The starting design is a 67-residue helical minibinder that sits against a β-sheet and the neighbouring loops of bacterial uL18, a protein of the large ribosomal subunit.

Target sequence: MTKNINRKYKVSNKIKAVSKKPRLVVFRSNKEIYAQIVDIDGKILASASSLKTSGKNKTLAAKDVGVYLAEQAKSKKITDIVFDRRCYKYHGRIAALAEGARSAGLNF

Starting binder: GEEDEPSPFDSMSYAERARFLRNQIAQAESPRLARLFARMLRRFLAAGERMSPAEFNRLFMRVIASQ

This is the structural model for those sequences.
Amino acid sequence: MTKNINRKYKVSNKIKAVSKKPRLVVFRSNKEIYAQIVDIDGKILASASSLKTSGKNKTLAAKDVGVYLAEQAKSKKITDIVFDRRCYKYHGRIAALAEGARSAGLNF
Amino acid sequence: GEEDEPSPFDSMSYAERARFLRNQIAQAESPRLARLFARMLRRFLAAGERMSPAEFNRLFMRVIASQ
């Protein structure tokens, strides 16, 4: 049975229209947060997780993931990215990760 | 719970999630991680569309955490 994906909800046209830039994508659970920067083809350019940030509250850990991710990206000469906010509310751990990434030099 | 947590997979099709896992396998930093993602891909393909994006996210995060 083929899904009839209406045009309103297939891949966002705005994201696709600017998606030549790598994308910063965040994944999370109750315990951990993980992020990666991927190119348009899905190649992973950088990644970071909270697994190495023991002893911190989740918000501080998320900020550190953002900083570390940005440092990895900059070492590969990547500074301009797209942060996909349509899957998350921009608050809490998601906002902290974004703030960390910006403070460490990613533009978005 | 975790089953309600939003994730990037909420907006991915079945085919896009399969492609995502294939990319994770191809670029895994260790053979062990590649094998874990390959096992996850097998489970995903066997489950078909019965596996929700939330379940997919839980499995993905479990693989990440097992490193």
């Amino acid at each position: 049975m083929t899904k009839n994906i209406n045009r309103k909800y297939k891949v966002s046209n705005k994201i696709k229209a600017v998606s030549k830039k790598p994308r910063l994508v965040v994944f999370r659970s109750n315990k951990e947060i993980y992020a990666q920067i991927v190119d348009i083809d899905g190649k992973i350019l950088a990644s970071a997780s909270s697994l190495k940030t023991s002893g911190k509250n989740k918000t501080l850990a998320a900020k550190d993931v953002g900083v570390y991710l940005a440092e990895q990206a900059k070492s590969k000469k990547i500074t301009d990215i797209v942060f996909d906010r349509r899957c998350y509310k921009y608050h809490g751990r998601i906002a902290a990760l974004a703030e960390g990434a910006r403070s460490a030099g990613l533009n978005f | 719970g975790e089953e309600d947590e939003p994730s990037p997979f909420d907006s991915m099709s079945y085919a896009e999630r399969a492609r995502f896992l294939r990319n994770q396998i191809a670029q895994a930093e260790s053979p062990r991680l590649a094998r874990l993602f390959a096992r996850m891909l097998r489970r995903f393909l066997a489950a078909g569309e019965r596996m929700s994006p939330a379940e997919f996210n839980r499995l993905f995060m479990r693989v990440i955490a097992s490193q």

Nothing here comes from an assay: the structures and all effects on binding are a model's predictions.

The binder gathers P8 and F9 from its N-terminal loop, F20 from helix 1, and F60 and M61 from helix 3 around target F27. Helix 3 also covers target Y34. Around this nonpolar centre, binder E5 forms salt bridges with target R28 and R93, while binder R19, Q27 and N57 hydrogen-bond to the target's backbone. All mutations are in the binder, and each mutant is built on and compared with the reference, meaning the best design so far.

## Mutant 1: F20K

Binder F20, which rests against target F27, becomes lysine. The mutation is predicted to be strongly deleterious, and the binder can no longer be placed with confidence. A likely reason is that a charged group replaces an aromatic ring in a nonpolar contact.

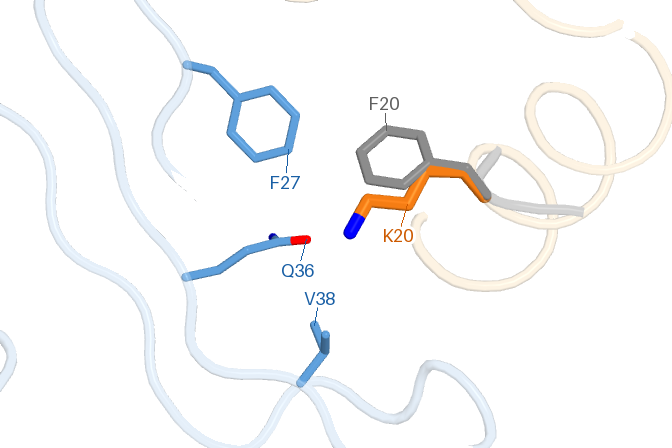
F20K laid onto the reference pose, with the old side chain in gray, the new one in orange, and target F27, Q36 and V38 in blue. Throughout, dashed lines are the polar contacts of just the one model drawn; the text goes by what most predictions agree on, which may be fewer bonds.

## Mutant 2: Q27D

Aspartate replaces Q27 of helix 1, which lies against target K43 and I44 and hydrogen-bonds to the I44 backbone. This is predicted to be highly deleterious, leaving no reliable pose. Despite the nearby lysine, a short, strongly hydrated carboxylate may be a poor partner for the target's isoleucine and backbone carbonyls.

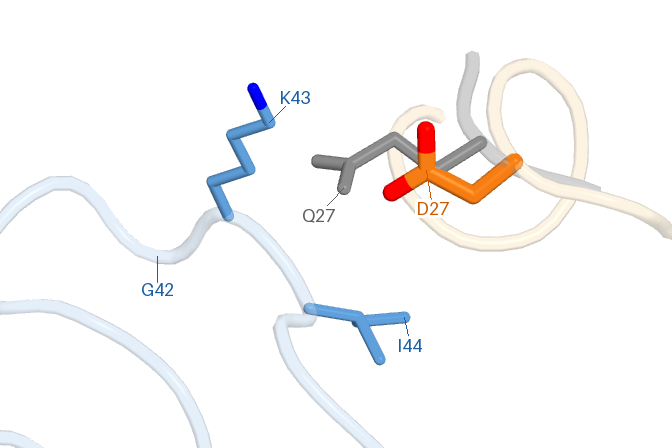
Q27D beside target G42, K43 and I44.

## Mutant 3: E5K/S7A/F9L/S11D

These mutations all fall in the binder's N-terminal loop. E5 pairs with target R28 and R93, F9 meets target F27, and both serines graze target C87, with S7 also near target Y88. The set is predicted to be severely deleterious, and its placement is uncertain. Reversing a charge beside arginines and removing an aromatic ring are both plausible causes, but neither is isolated.

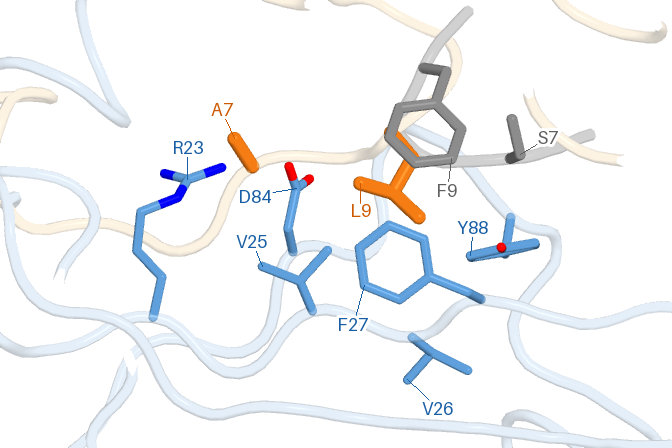
F9L and S7A overlaid on the reference pose, near target V25, V26, F27 and Y88.

## Mutant 4: E5H/P8I/N57Q/F60Y

In the reference, binder E5 makes its salt bridges and P8 nestles among target V25, V26, F27 and Y88. On helix 3, N57 bonds to the backbone of target R28, and F60 touches target F27 and Y34. Changing them together is predicted to be strongly deleterious, with no dependable binding mode. Losing proline's rigidity or burying a tyrosine hydroxyl could contribute, as could losing the acid.

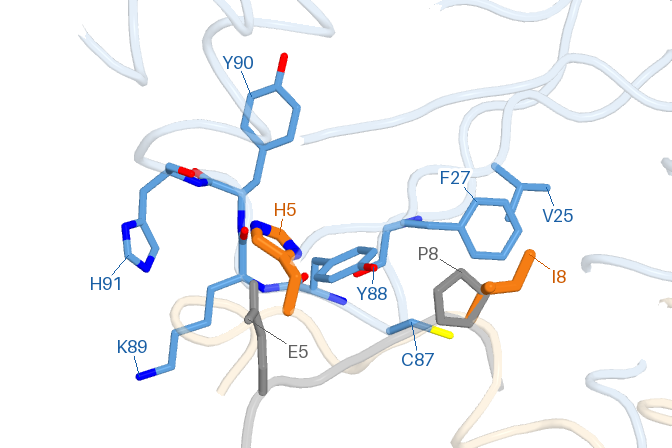
P8I and E5H on the reference pose, with target V25, F27, C87 and Y88 among the residues drawn.

## Mutant 5: N57Q

Binder N57, hydrogen-bonded to the backbone of target R28, grows by one methylene. The change is predicted to be neutral, so the starting design remains the reference. Q57 makes the same backbone bond, although binder E5 loses its salt bridge to target R93. The site appears to accept a longer amide, which suggests that the other mutations account for the result of mutant 4.

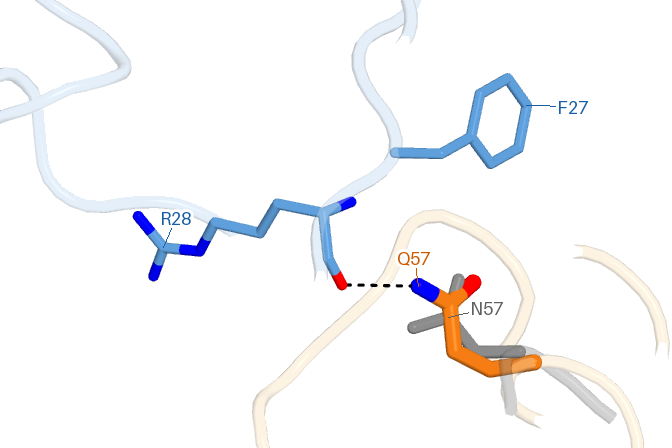
N57Q next to target F27 and R28.

## Mutant 6: F20L/N57W

Leucine replaces the binder ring that meets target F27, and tryptophan replaces the amide bonded to the backbone of target R28. The pair is predicted to be highly deleterious and yields no trustworthy complex. Leucine may cover the target's ring less well, or tryptophan may be too bulky; this mutant cannot separate the two.

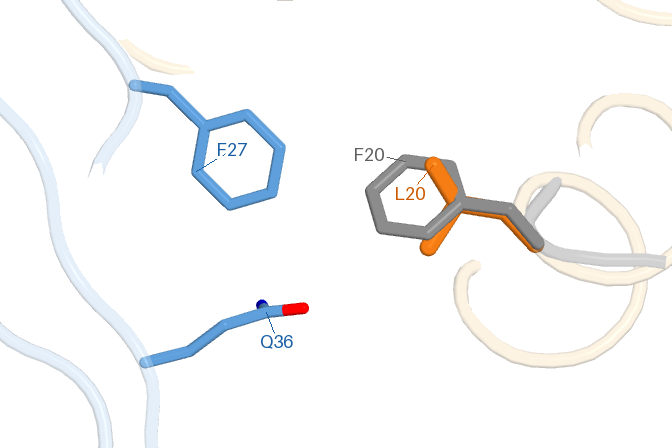
F20L superimposed on the reference pose, with target F27 and Q36.

## Mutant 7: N23F/E49D/N57S/I64A

Binder N23 only brushes target D41 and G42, and loop residue E49 has no lasting contact. Binder N57 holds the backbone of target R28, and I64 leans on target Y34. The combination is predicted to be strongly deleterious, and no clear pose emerges. Shortening the helix 3 side chains may loosen that helix's hold, though the new ring at position 23 could also interfere.

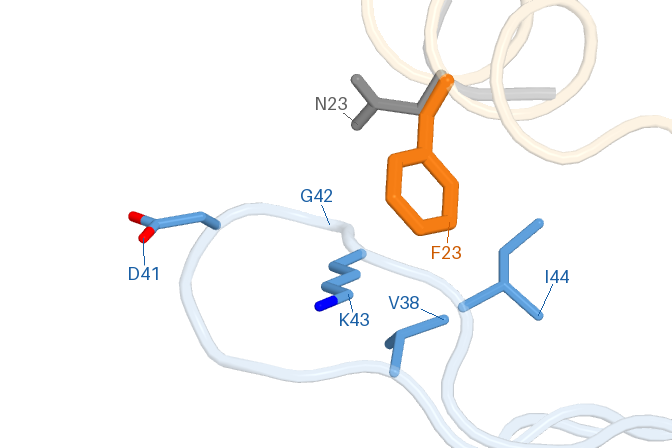
N23F placed on the reference pose, near target D41, G42, K43 and I44.

## Mutant 8: E5R/F9Y/F60L/M61Q

This mutant alters the salt-bridging E5 along with binder F9, F60 and M61, which all touch target F27. F60 and M61 also meet target Y34, and M61 reaches target R28, S29 and E32. The predicted effect is severely deleterious, with the binder's position unresolved. A more polar centre and an arginine facing target arginines are both likely liabilities.

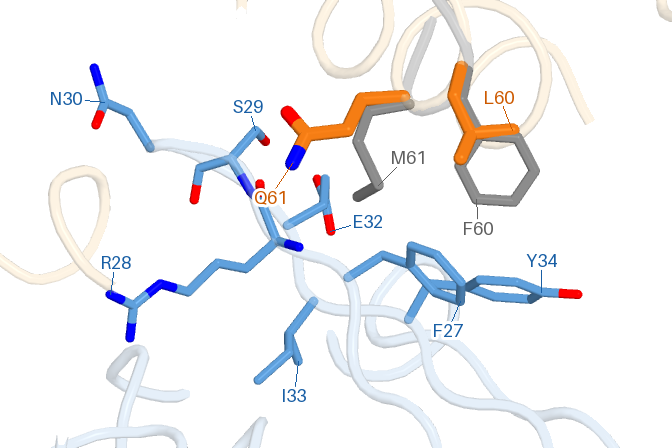
M61Q and F60L laid over the reference pose, with target F27, R28, S29, E32 and Y34.

## Mutant 9: P8Y/S11D/F20D/Q27L

Binder P8 and F20 flank target F27, S11 lies at the edge of target C87, and Q27 sits along target K43 and I44. Their joint replacement is predicted to be highly deleterious, and the model finds no convincing pose. F20D echoes F20K by bringing charge to a nonpolar contact, but the other mutations may share the blame.

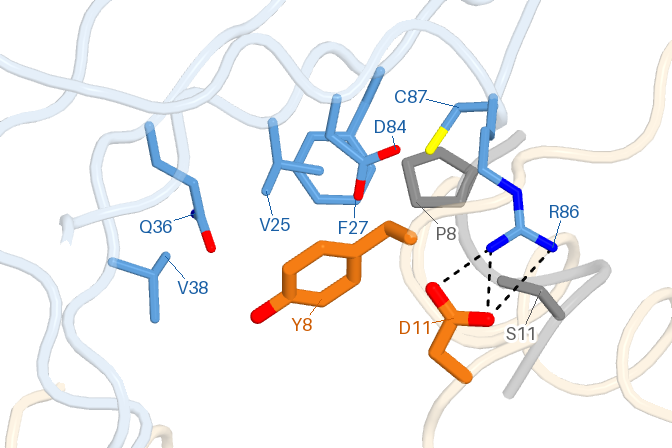
P8Y and S11D, with target V25, F27, R86 and C87 among the surrounding residues.

## Mutant 10: I64V

Binder I64, which rests on target Y34 from helix 3, loses a single methyl group. Small as it is, the mutation is predicted to be strongly deleterious, and confidence in the pose is lost. Isoleucine's full reach may be needed to cover the tyrosine, and valine is also somewhat less suited to a helix.

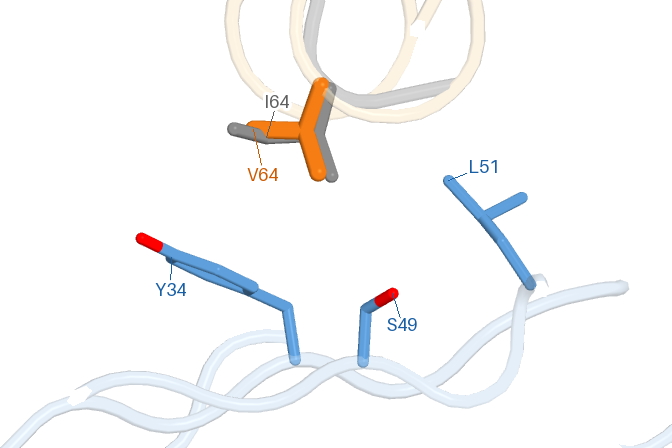
I64V on the reference pose, beside target Y34, S49 and L51.

## Mutant 11: E2K/Q27L

Near the binder's N-terminus, E2 makes only glancing contact with target N30, whereas Q27 lies against target K43 and I44 and bonds to the backbone there. The double mutant is predicted to be severely deleterious, without a reliable placement. Q27L removes all side-chain hydrogen bonding at an interface position and seems the likelier cause, but the charge reversal cannot be excluded.

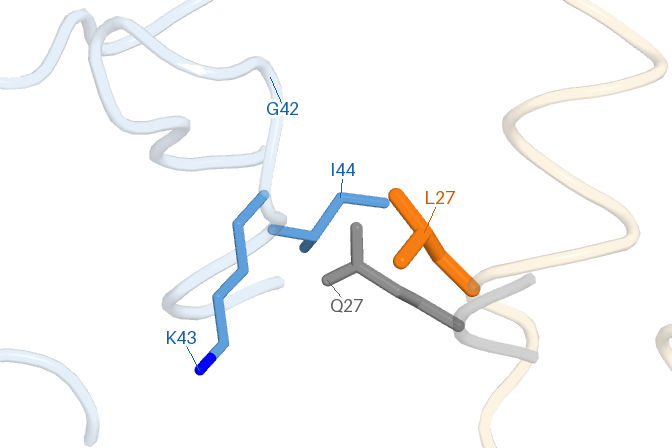
Q27L alongside target G42, K43 and I44.

## Mutant 12: Q27H

Histidine takes the place of binder Q27, with its contacts to target K43 and I44 and its bond to the I44 backbone. The mutation is predicted to be beneficial and is carried into a new reference.

H27 still lies against both target residues but lacks the backbone bond, and binder P8 loses contact with target V26. That bond is therefore dispensable in the model. A flat, polar, mostly uncharged ring may suit this surface better than a flexible amide, an acid or a purely aliphatic side chain.

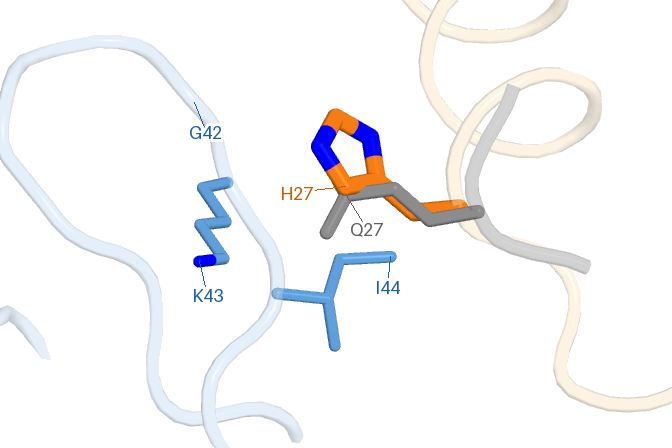
Q27H with target G42, K43 and I44.

## Mutant 13: F60N/M61N

Asparagines replace neighbouring residues of helix 3. In the new reference both touch target F27 and Y34, and M61 also meets target R28, S29, E32 and I33. This is predicted to be highly deleterious, and no secure pose remains. Short polar amides probably cannot replace the nonpolar surface that covers the target's aromatic rings.

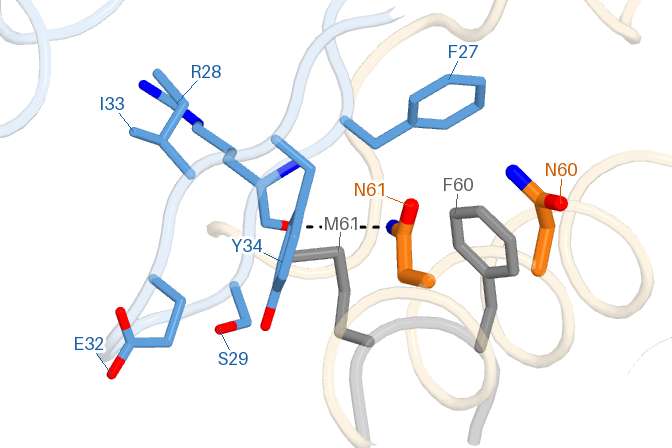
M61N and F60N facing target F27, R28, S29, E32, I33 and Y34.

## Mutant 14: M61F

Here only binder M61 changes, in its niche between target F27, Y34 and the turn around target S29. Phenylalanine is predicted to be strongly deleterious, leaving the complex poorly defined. Hydrophobicity alone seems insufficient: methionine's flexible, unbranched chain probably follows a contour that a rigid ring cannot.

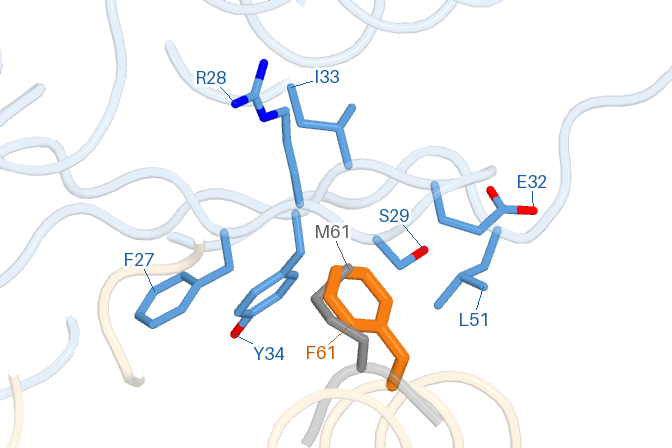
M61F amid target F27, R28, S29, E32 and Y34.

## Mutant 15: Q24R

Arginine replaces Q24 of helix 1, which hydrogen-bonds to target Q36 in the reference. The change is predicted to be severely deleterious. R24 gives up that bond and settles against target I44, while binder H27 loses its contacts with target K43 and I44. The long, charged side chain may gain its place at the histidine's expense.

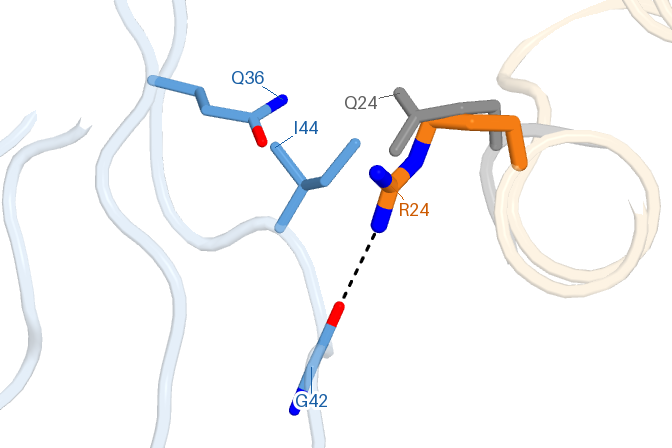
Q24R near target Q36, G42 and I44.

## Mutant 16: S7T/E55R

Binder S7 lightly touches target C87 and Y88, and E55 on helix 3 has no persistent target contact. The pair is predicted to be beneficial, and both mutations join Q27H in the reference. T7 merely grazes target C87 and R55 finds no steady partner, so the contacts do not explain the gain. Effects on loop shape or overall charge are possible.

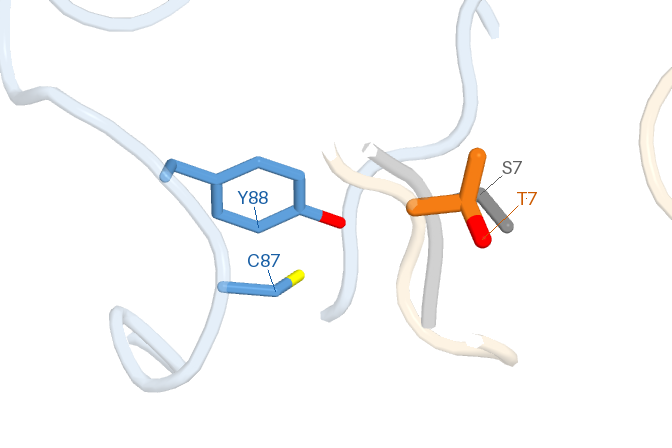
S7T beside target C87 and Y88.

## Mutant 17: E2D/F20Y

In this reference, binder E2 lies against target N30, and F20 still meets target F27. Shortening the first and adding a hydroxyl to the second is predicted to be highly deleterious. D2 keeps only a faint contact with target N30, while Y20 retains target F27 and gains a hydrogen bond to target Q36. The new bond may not repay the cost of taking the hydroxyl out of water, or the weakened loop contact may matter.

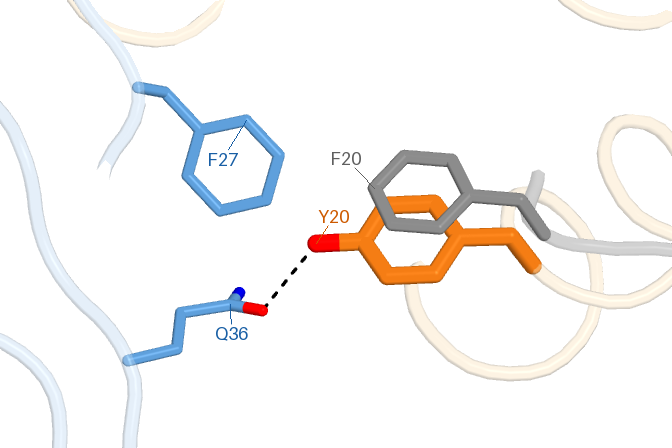
F20Y with target F27 and Q36.

## Mutant 18: Q24M/A26E/L45K/N57M

Binder Q24 bonds to target Q36, and N57 to the backbone of target R28. Neither A26 on helix 1 nor L45 on helix 2 steadily touches the target. Together the mutations are predicted to be beneficial, and all are kept.

M24 now lies on target I44, and M57 against target F27 and R28. Binder H27 loses contact with target K43, and M61 with target R28. Trading hydrogen bonds for adaptable nonpolar contacts plausibly helps, and unlike in the Q24R mutant, H27 stays on target I44. The new charges at positions 26 and 45 may also contribute, so no single mutation earns the credit.

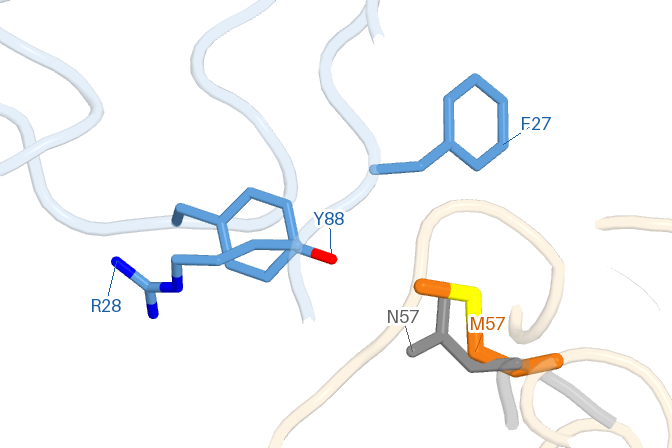
N57M near target F27, R28 and Y88.

## The resulting design

The best design overall carries S7T/Q24M/A26E/Q27H/L45K/E55R/N57M, a combination predicted to be strongly beneficial relative to the start.

Final binder: GEEDEPTPFDSMSYAERARFLRNMIEHAESPRLARLFARMLRRFKAAGERMSPARFMRLFMRVIASQ

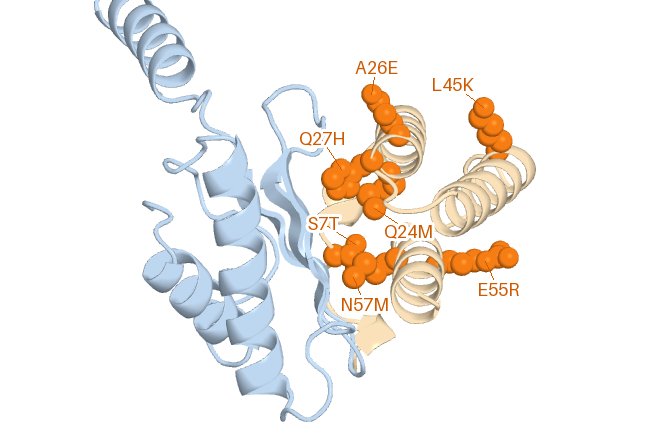
The whole final complex, with the target in pale blue, the binder in pale orange and the side chains that differ from the start as orange spheres.

## What the target asks of a binder

The predictions favor a closely fitted nonpolar cover over target F27 and Y34. Binder P8, F9, F20, M57, F60 and M61 surround the first ring, and F60 and I64 cover the second. Single mutations support phenylalanine over lysine at 20, flexible methionine over phenylalanine at 61, and isoleucine over valine at 64. The case for keeping P8, F9 and F60 rests on their contacts and on combined mutants. Position 57 is more tolerant, accepting either amide or, alongside other changes, methionine.

Around target I44, the model prefers histidine at binder position 27, the only gain traced to a single mutation, and accommodates methionine at 24. Polar contacts line the rim of the final complex: binder E5 and E29 form salt bridges with target R28 and K52 respectively, H27 hydrogen-bonds to target S47, and N23 to the backbone of target G42. An acid at position 5 is worth keeping, although it is never changed alone.

The predictions disfavor charge at binder position 20, aspartate at 27, arginine at 24, and small polar residues at 60 and 61 together. Even conservative nonpolar swaps on helix 3 can be very costly, and an added hydrogen bond does not guarantee better predicted binding. They favor leaving the central contacts intact and making changes around their edge.